# Antibody Recognition of a Bacterial GIY-YIG Domain: A Case Study in Single Swaps

The target is a GIY-YIG domain-containing protein from Bacteria.

Target sequence: MHYVYLLKSEKDGLLYIGYTNDLKRRFAEHNSGLSKATKPRAPFQLVYYEAYKSRADALFREKNLKRYSRSYQELKKRVKGSI

Starting binder, an antibody Fv with a heavy chain (HC) and a light chain (LC), each numbered sequentially: VH: EVQLQESGPSLVKPSQTLSLTCSVTGDSFTSDAWSWIRKFPGNKLEYMGYIDSGDNYFYHPSLKSRISITRDTSKNQYYLQLNSVTTEDTATYYCASMFKLVWGAGTTVTVSS VL: DIVLTQSPATLSVTPGDSVSLSCRASQSIEFLLHWYQQKSHESPRLLIKYADELDSGIPSRFSGSGSGTDFTLSINSVETEDFGMYFCQQVKSRFSTFGGGTKLEIK

Predicted structure:
Amino acid sequence: MHYVYLLKSEKDGLLYIGYTNDLKRRFAEHNSGLSKATKPRAPFQLVYYEAYKSRADALFREKNLKRYSRSYQELKKRVKGSI
Amino acid sequence: EVQLQESGPSLVKPSQTLSLTCSVTGDSFTSDAWSWIRKFPGNKLEYMGYIDSGDNYFYHPSLKSRISITRDTSKNQYYLQLNSVTTEDTATYYCASMFKLVWGAGTTVTVSS
Amino acid sequence: DIVLTQSPATLSVTPGDSVSLSCRASQSIEFLLHWYQQKSHESPRLLIKYADELDSGIPSRFSGSGSGTDFTLSINSVETEDFGMYFCQQVKSRFSTFGGGTKLEIK
């Protein structure tokens, strides 16, 4: 399975959007400071994820969440209780 | 498929530097990080630190002034240096992969005069 | 530091008994906990990763459960090869820590 996920930084309270094919390991990597993009913001909570059978569908979703503020804001409304 | 083996001296005198080598064989280690862990007499485990393929590293705060973890990717080797050892550094030393969770066989190091 | 407290320190059982081993974290580690077995003169062997995922090749009599701060390793019908030490490890933070261990011994 292919995952698009949201992390919430315990340091700044802000979200991070990512893609992975190994969600549990990727979450542990972020918390261990092994991702340059998130290292200064660790540790994180895993607050949401979506699973896709198709890698291309997952990458398309990640791209749209990162590129288009409407897609991102619609997701944030839908998962308000988790963030 | 990943295998790890520690090597180095079994006896070190107080105030000397403990130097250990971890040799890694098998599949990819560029997608992992490599840890040093020690087990004291009495079965207490201590996570000493790690290094990844991008030279990001972390050291246990109590060891920070004495420890160095380095790598030589051309040899598939990772190294532990622990300076100014005392008898309290007597332990079995392991190297391990952080995400494959595979451990070496361990090497027992005694610090004694 | 995230402290892991394992209980009991020693558990004496007869082969065929079912047992539960506890690991408690001083703060939430979500599911970022691993369980290891270590027999005398051997390296630690991974049993359970991420609280409840049985590692490949581990017998199905082993299972893990819990999240947050309270975690359990269960062994259904202990076999003679299961006696030894059991450790939990948290990987929530880069400052990883281990529990003090539980010794599983024959009664």

Every structure and every binding effect below is computed, not measured; the effects are plausible, but they remain predictions, and whether any of these designs really binds is unknown.

## HC Tyr50Asp

HC Tyr50, in CDR-H2, lies against the target's Leu34 and hydrogen-bonds to the backbone of the target's Ser32. The swap replaces its ring with a short, charged side chain. The thing to know about Tyr50Asp is that it weakens the modelled interaction with the target, so the starting design stays the incumbent. Asp50 keeps neither contact, probably because it is too small and too polar to cover a leucine.

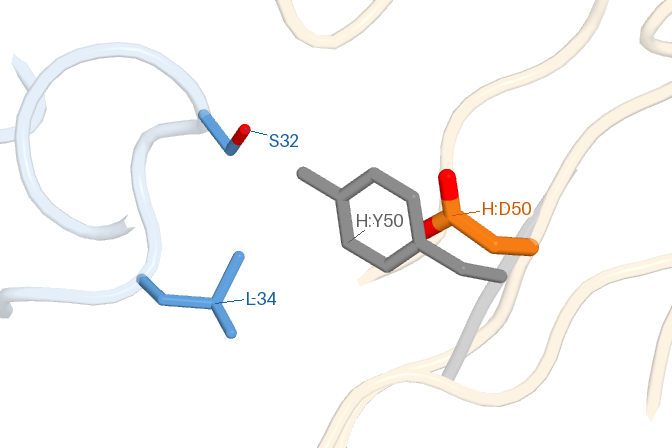
Close-up of HC Tyr50Asp with the target's Ser32 and Leu34; the old side chain is gray, the new one orange and the target's residues blue. Only one of the repeated predictions is pictured each time, with dashes for its possible hydrogen bonds; a bond that most other predictions lack is treated as absent in the text.

## HC Tyr50Ile

The same tyrosine is now exchanged for a greasy, branched side chain. Predicted binding to the target after Tyr50Ile: reduced, tentatively. The incumbent is kept. Ile50 only grazes Leu34 and cannot hydrogen-bond through its side chain. HC Phe58 and HC Met98 gain contacts with the target's Lys39 and Ser32, apparently without making up the difference. Taken with the aspartate variant, this suggests that tyrosine's mix of ring and hydroxyl matters here.

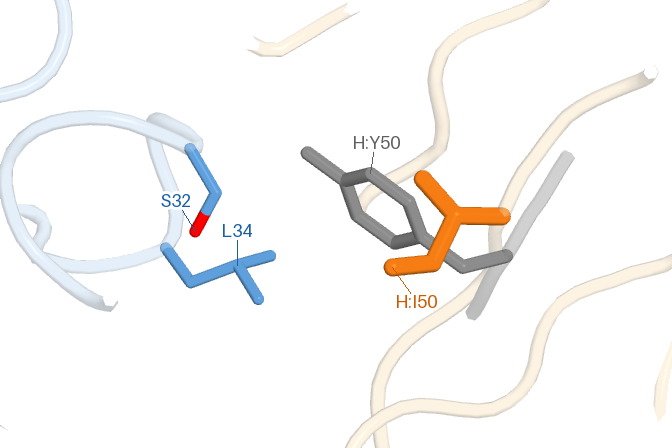
Close-up of HC Tyr50Ile with the target's Ser32 and Leu34.

## LC Phe31Val

LC Phe31, in CDR-L1, spreads over the target's Lys24 and Phe27, both helical, and Leu46, on a strand. Valine is apolar too, but smaller and without a ring. With Phe31Val tried, binding to the target drops, per model, and the incumbent stands. Val31 holds on to none of the three residues, most likely because it is too small to reach them.

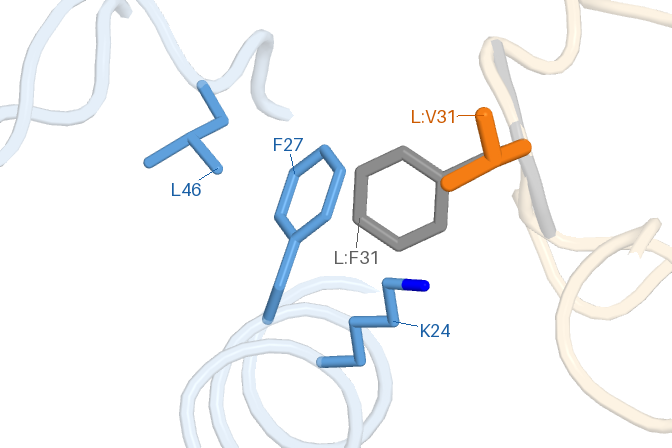
Close-up of LC Phe31Val with the target's Lys24, Phe27 and Leu46.

## LC Phe31Tyr

This swap keeps the ring at LC position 31 and adds a hydroxyl. Carrying Phe31Tyr, the complex with the target appears far less stable than the incumbent, in prediction, and the variant is set aside. Yet Tyr31 touches the same Lys24, Phe27 and Leu46, and LC Tyr50 even gains the target's Ala28. The contacts do not explain so large a loss; a polar group placed in a mostly apolar spot is one possible cause.

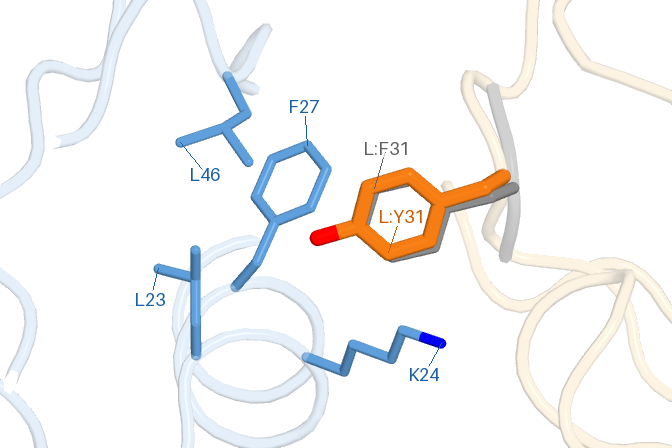
Close-up of LC Phe31Tyr with the target's Leu23, Lys24, Phe27 and Leu46.

## LC Glu30Phe

LC Glu30, also in CDR-L1, rests against the target's Phe27 and Gln45. Phenylalanine trades its charge for an aromatic ring. The thing to know about Glu30Phe is that it weakens the predicted interaction with the target; the incumbent is unchanged. Phe30 still meets Phe27 and Gln45, while LC Lys92 loses its hydrogen bond to the backbone of the target's Phe44. Perhaps a side chain with no polar group suits this mixed surface poorly, but the contacts do not settle it.

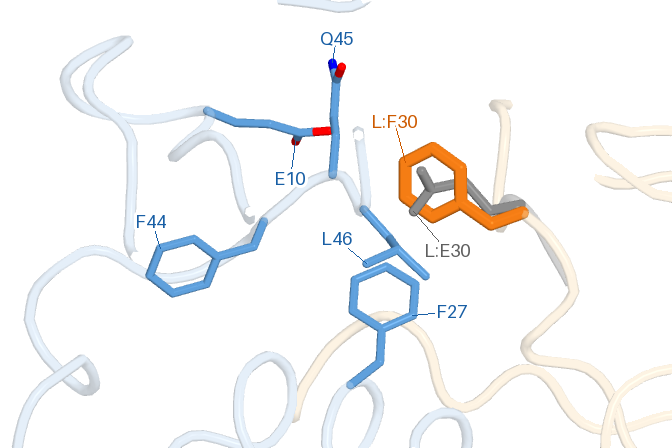
Close-up of LC Glu30Phe with the target's Glu10, Phe27, Phe44, Gln45 and Leu46.

## HC Ala33Ile

HC Ala33, in CDR-H1, makes a small apolar contact with the target's Leu34. Isoleucine offers more surface of the same character. Modelled binding to the target after Ala33Ile: reduced, tentatively, so the incumbent remains. Ile33 keeps Leu34 and adds Ser32, which makes the loss look odd on contacts alone. The extra bulk may be hard to accommodate.

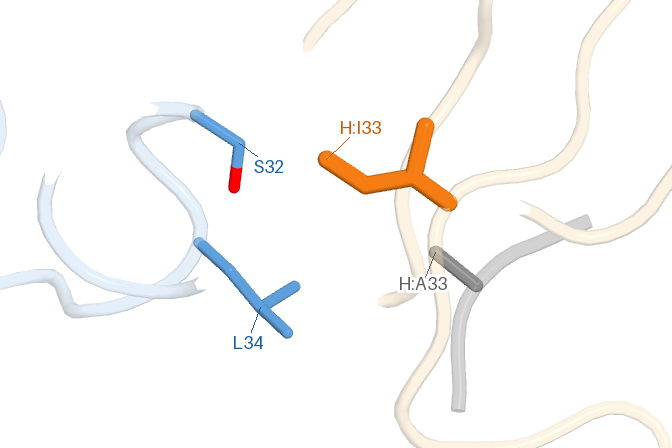
Close-up of HC Ala33Ile with the target's Ser32 and Leu34.

## LC Lys92Glu

LC Lys92, in CDR-L3, forms a salt bridge with the target's Glu10 and hydrogen-bonds to the backbone of Phe44. Glutamate reverses its charge. With Lys92Glu tried, binding to the target drops sharply, per model, and the incumbent holds its place. The prediction no longer settles on a trustworthy arrangement, so there are no new contacts to read. The likely reason is plain: two negative side chains would face each other where opposite charges had paired.

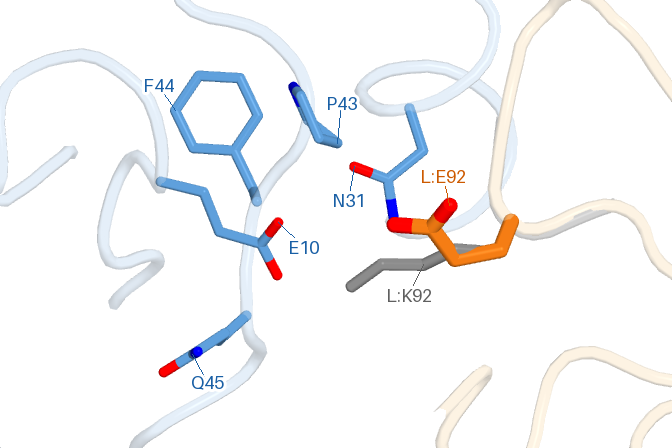
Close-up of LC Lys92Glu, the variant laid onto the earlier design's pose, with the target's Glu10, Asn31, Pro43, Phe44 and Gln45.

## HC Phe99Met

HC Phe99, in CDR-H3, covers the target's Arg25, Ala28, Glu29 and Leu34. Methionine is apolar as well, but flexible and not aromatic. Carrying Phe99Met, the complex with the target appears about as stable as the incumbent, in prediction, and the incumbent is retained. Met99 keeps all but Ala28, which LC Tyr50 now touches instead. Other small contacts come and go around it. An apolar side chain of similar reach seems able to stand in for the ring.

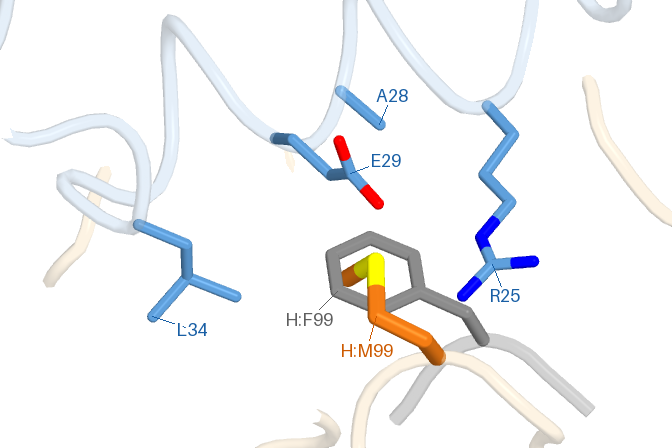
Close-up of HC Phe99Met with the target's Arg25, Ala28, Glu29 and Leu34.

## LC Tyr50Leu

LC Tyr50, in CDR-L2, lies against the target's Lys24. Leucine removes both the ring and the hydroxyl. The thing to know about Tyr50Leu is that it greatly weakens the predicted interaction with the target; the incumbent stays. No reliable placement emerges, so the contacts of Leu50 cannot be described. Losing an aromatic surface beside a lysine is a plausible cause.

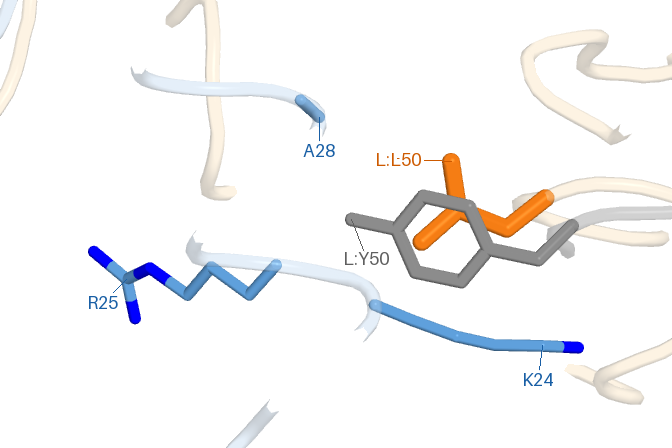
Close-up of LC Tyr50Leu with the target's Lys24, Arg25 and Ala28.

## LC Tyr50Asn

Here the same tyrosine gives way to a small, polar, uncharged side chain. Predicted binding to the target after Tyr50Asn: much reduced, tentatively, and the incumbent is kept. Again the model finds no dependable pose. Neither a greasy nor a polar replacement serves, which fits the idea that the aromatic ring itself matters at this position.

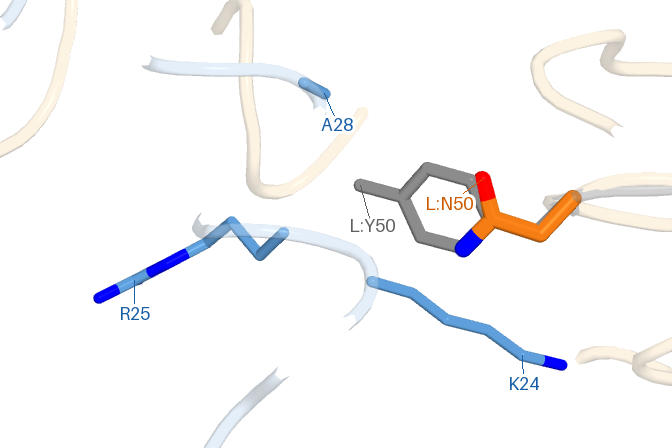
Close-up of LC Tyr50Asn, the variant laid onto the earlier design's pose, with the target's Lys24, Arg25 and Ala28.

## HC Met98Tyr

HC Met98, in CDR-H3, only brushes the target's Ser32 and Leu34. Tyrosine is larger and can hydrogen-bond. With Met98Tyr tried, binding to the target drops, per model, and the incumbent stands. This happens even though Tyr98 presses against both residues and hydrogen-bonds to Ser32. The contacts do not account for the result, a reminder that a richer contact list need not mean a better predicted binder.

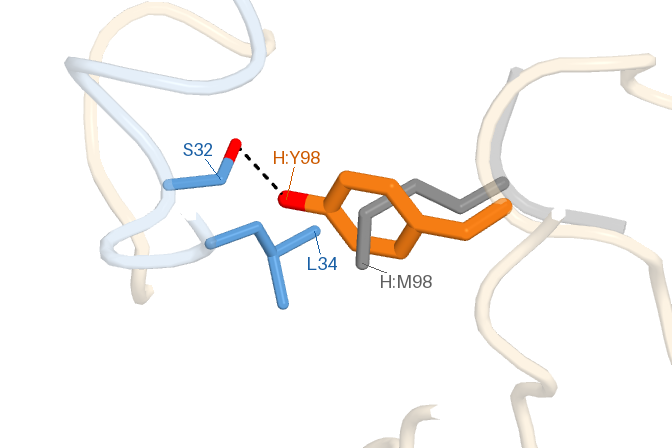
Close-up of HC Met98Tyr with the target's Ser32 and Leu34.

## HC Phe99Tyr

Back at HC Phe99, this swap adds just a hydroxyl to the ring that covers Arg25, Ala28, Glu29 and Leu34. Carrying Phe99Tyr, the complex with the target appears far less stable than the incumbent, in prediction, and the incumbent is kept. Tyr99 retains Arg25, Glu29 and Leu34 but not Ala28. Methionine lost that contact too at no clear cost, so it cannot be the whole story; the added polarity may be.

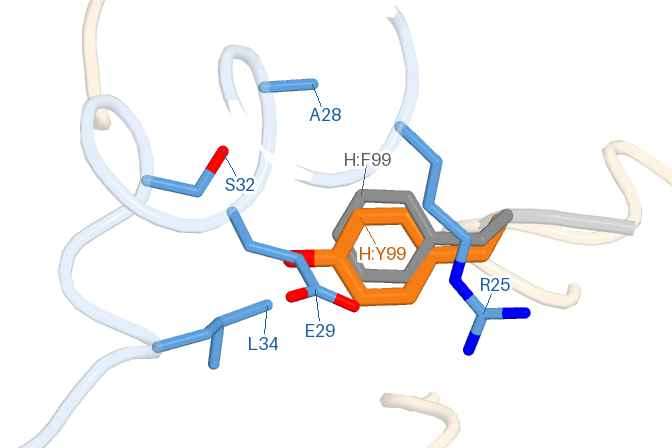
Close-up of HC Phe99Tyr with the target's Arg25, Ala28, Glu29, Ser32 and Leu34.

## HC Phe99Lys

Lysine puts a long, positively charged chain in place of the same phenylalanine. The thing to know about Phe99Lys is that it weakens the modelled interaction with the target, leaving the incumbent in place. Of the four original partners Lys99 touches only Arg25, which is also positive. Repulsion between the two, together with lost apolar cover, is the likely reason.

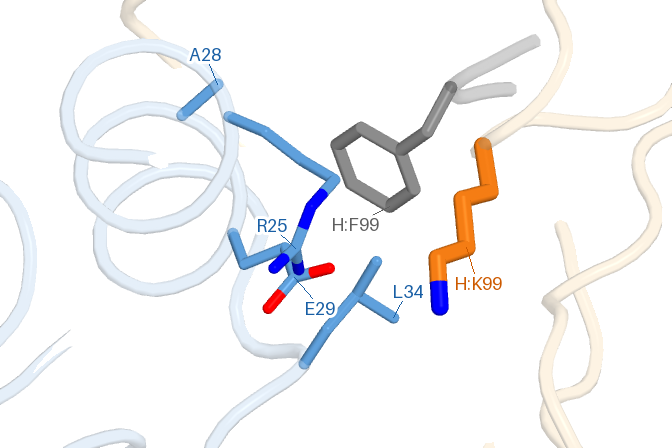
Close-up of HC Phe99Lys with the target's Arg25, Ala28, Glu29 and Leu34.

## LC Glu30Gln

LC Glu30, beside the target's Phe27 and Gln45, now becomes glutamine: nearly the same shape, without the charge. Predicted binding to the target after Glu30Gln: improved, tentatively. This variant becomes the new incumbent. Gln30 keeps both neighbours, reaches Leu46 and hydrogen-bonds to that residue's backbone. LC Lys92 exchanges its hydrogen bond to Phe44 for one from its own backbone to the target's Asn31. A neutral side chain that is still polar probably suits this spot better than either a charge or a bare ring.

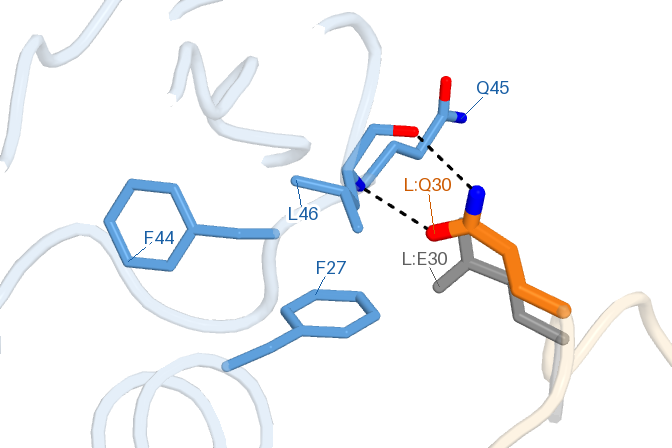
Close-up of LC Glu30Gln with the target's Phe27, Phe44, Gln45 and Leu46.

## LC Leu32Val

In the new incumbent, LC Leu32, in CDR-L1, sits against the target's Phe27. Valine is slightly smaller. With Leu32Val tried, binding to the target drops, per model, and the Gln30 design remains the incumbent. Val32 still touches Phe27, and LC Glu53 and LC Lys92 gain contacts with Lys24, Phe27 and Phe44. The contacts therefore do not explain the loss, though a smaller side chain may fill the space less well.

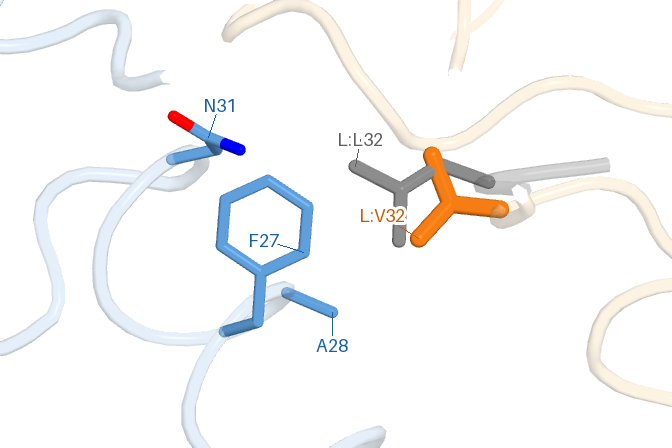
Close-up of LC Leu32Val with the target's Phe27, Ala28 and Asn31.

## HC Ser31Thr

HC Ser31, in CDR-H1, hydrogen-bonds to the target's Arg25 through its own backbone. Threonine adds one methyl group. Carrying Ser31Thr, the complex with the target appears about as stable as the incumbent, in prediction, and the incumbent is retained. The backbone hydrogen bond is unchanged, which fits: the swap alters a side chain that was not making the contact.

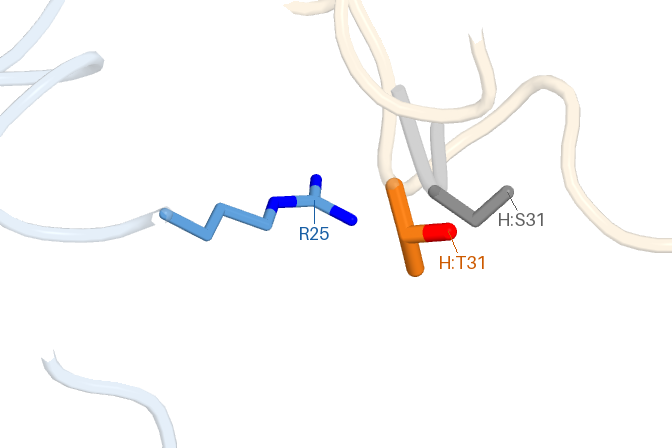
Close-up of HC Ser31Thr with the target's Arg25.

## LC Phe95Pro

LC Phe95, in CDR-L3, does not touch the target. Proline removes its ring. The thing to know about Phe95Pro is that it strengthens the predicted interaction with the target, and the variant becomes the incumbent. Pro95 makes no contact either, but its neighbour LC Arg94 gains a hydrogen bond to the backbone of the target's Ser32. The benefit may be indirect, through that neighbour; the contacts do not show how.

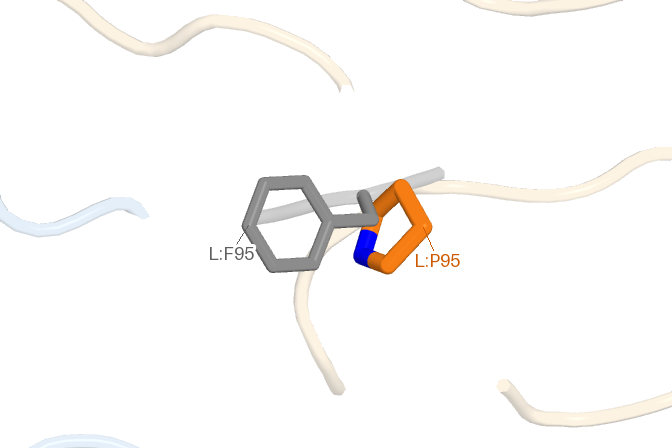
Close-up of LC Phe95Pro, where no target residue is close enough to be drawn.

## The Best Design

The overall best carries LC Glu30Gln + Phe95Pro, and is predicted to bind far better than the starting design.

Final sequence: VH: EVQLQESGPSLVKPSQTLSLTCSVTGDSFTSDAWSWIRKFPGNKLEYMGYIDSGDNYFYHPSLKSRISITRDTSKNQYYLQLNSVTTEDTATYYCASMFKLVWGAGTTVTVSS VL: DIVLTQSPATLSVTPGDSVSLSCRASQSIQFLLHWYQQKSHESPRLLIKYADELDSGIPSRFSGSGSGTDFTLSINSVETEDFGMYFCQQVKSRPSTFGGGTKLEIK

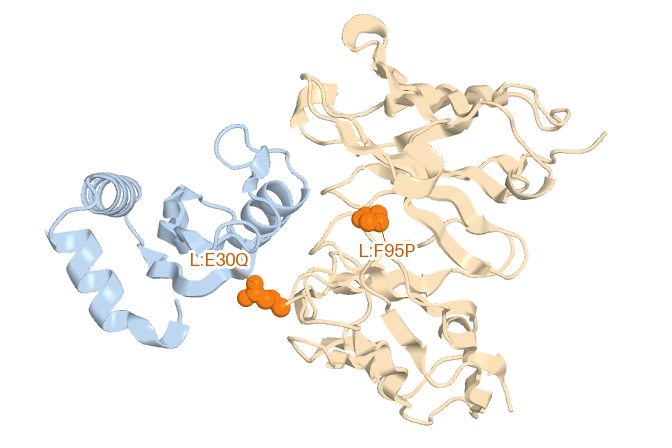
The whole final complex, with the target pale blue, the binder pale orange and the side chains that differ from the start shown as orange spheres.

## What This Target Wants from a Binder

The predictions favor aromatic side chains at three light- and heavy-chain positions, each with its own tolerance. LC Phe31 should stay phenylalanine, since both a smaller side chain and an added hydroxyl cost binding. LC Tyr50, beside Lys24, should stay tyrosine. HC Tyr50 should keep both its ring and its hydroxyl, to serve Leu34 and the Ser32 backbone together.

At HC position 99 they favor an apolar side chain, phenylalanine or methionine; tyrosine and lysine both do worse, and a positive charge beside Arg25 is best avoided. LC position 92 calls for a positive charge to pair with Glu10, and a negative one there is strongly disfavored. LC position 30 favors neutral, polar glutamine.

HC Ala33 and LC Leu32 are best left alone, as is HC Met98, though the contacts do not say why. HC position 31 tolerates threonine. LC Pro95 helps in the model without touching the target, so residues behind the interface deserve attention too. LC Asp52 and Glu53, which form salt bridges with Lys24, and HC Asn56, which hydrogen-bonds to Lys39, look useful, but no swap tests them.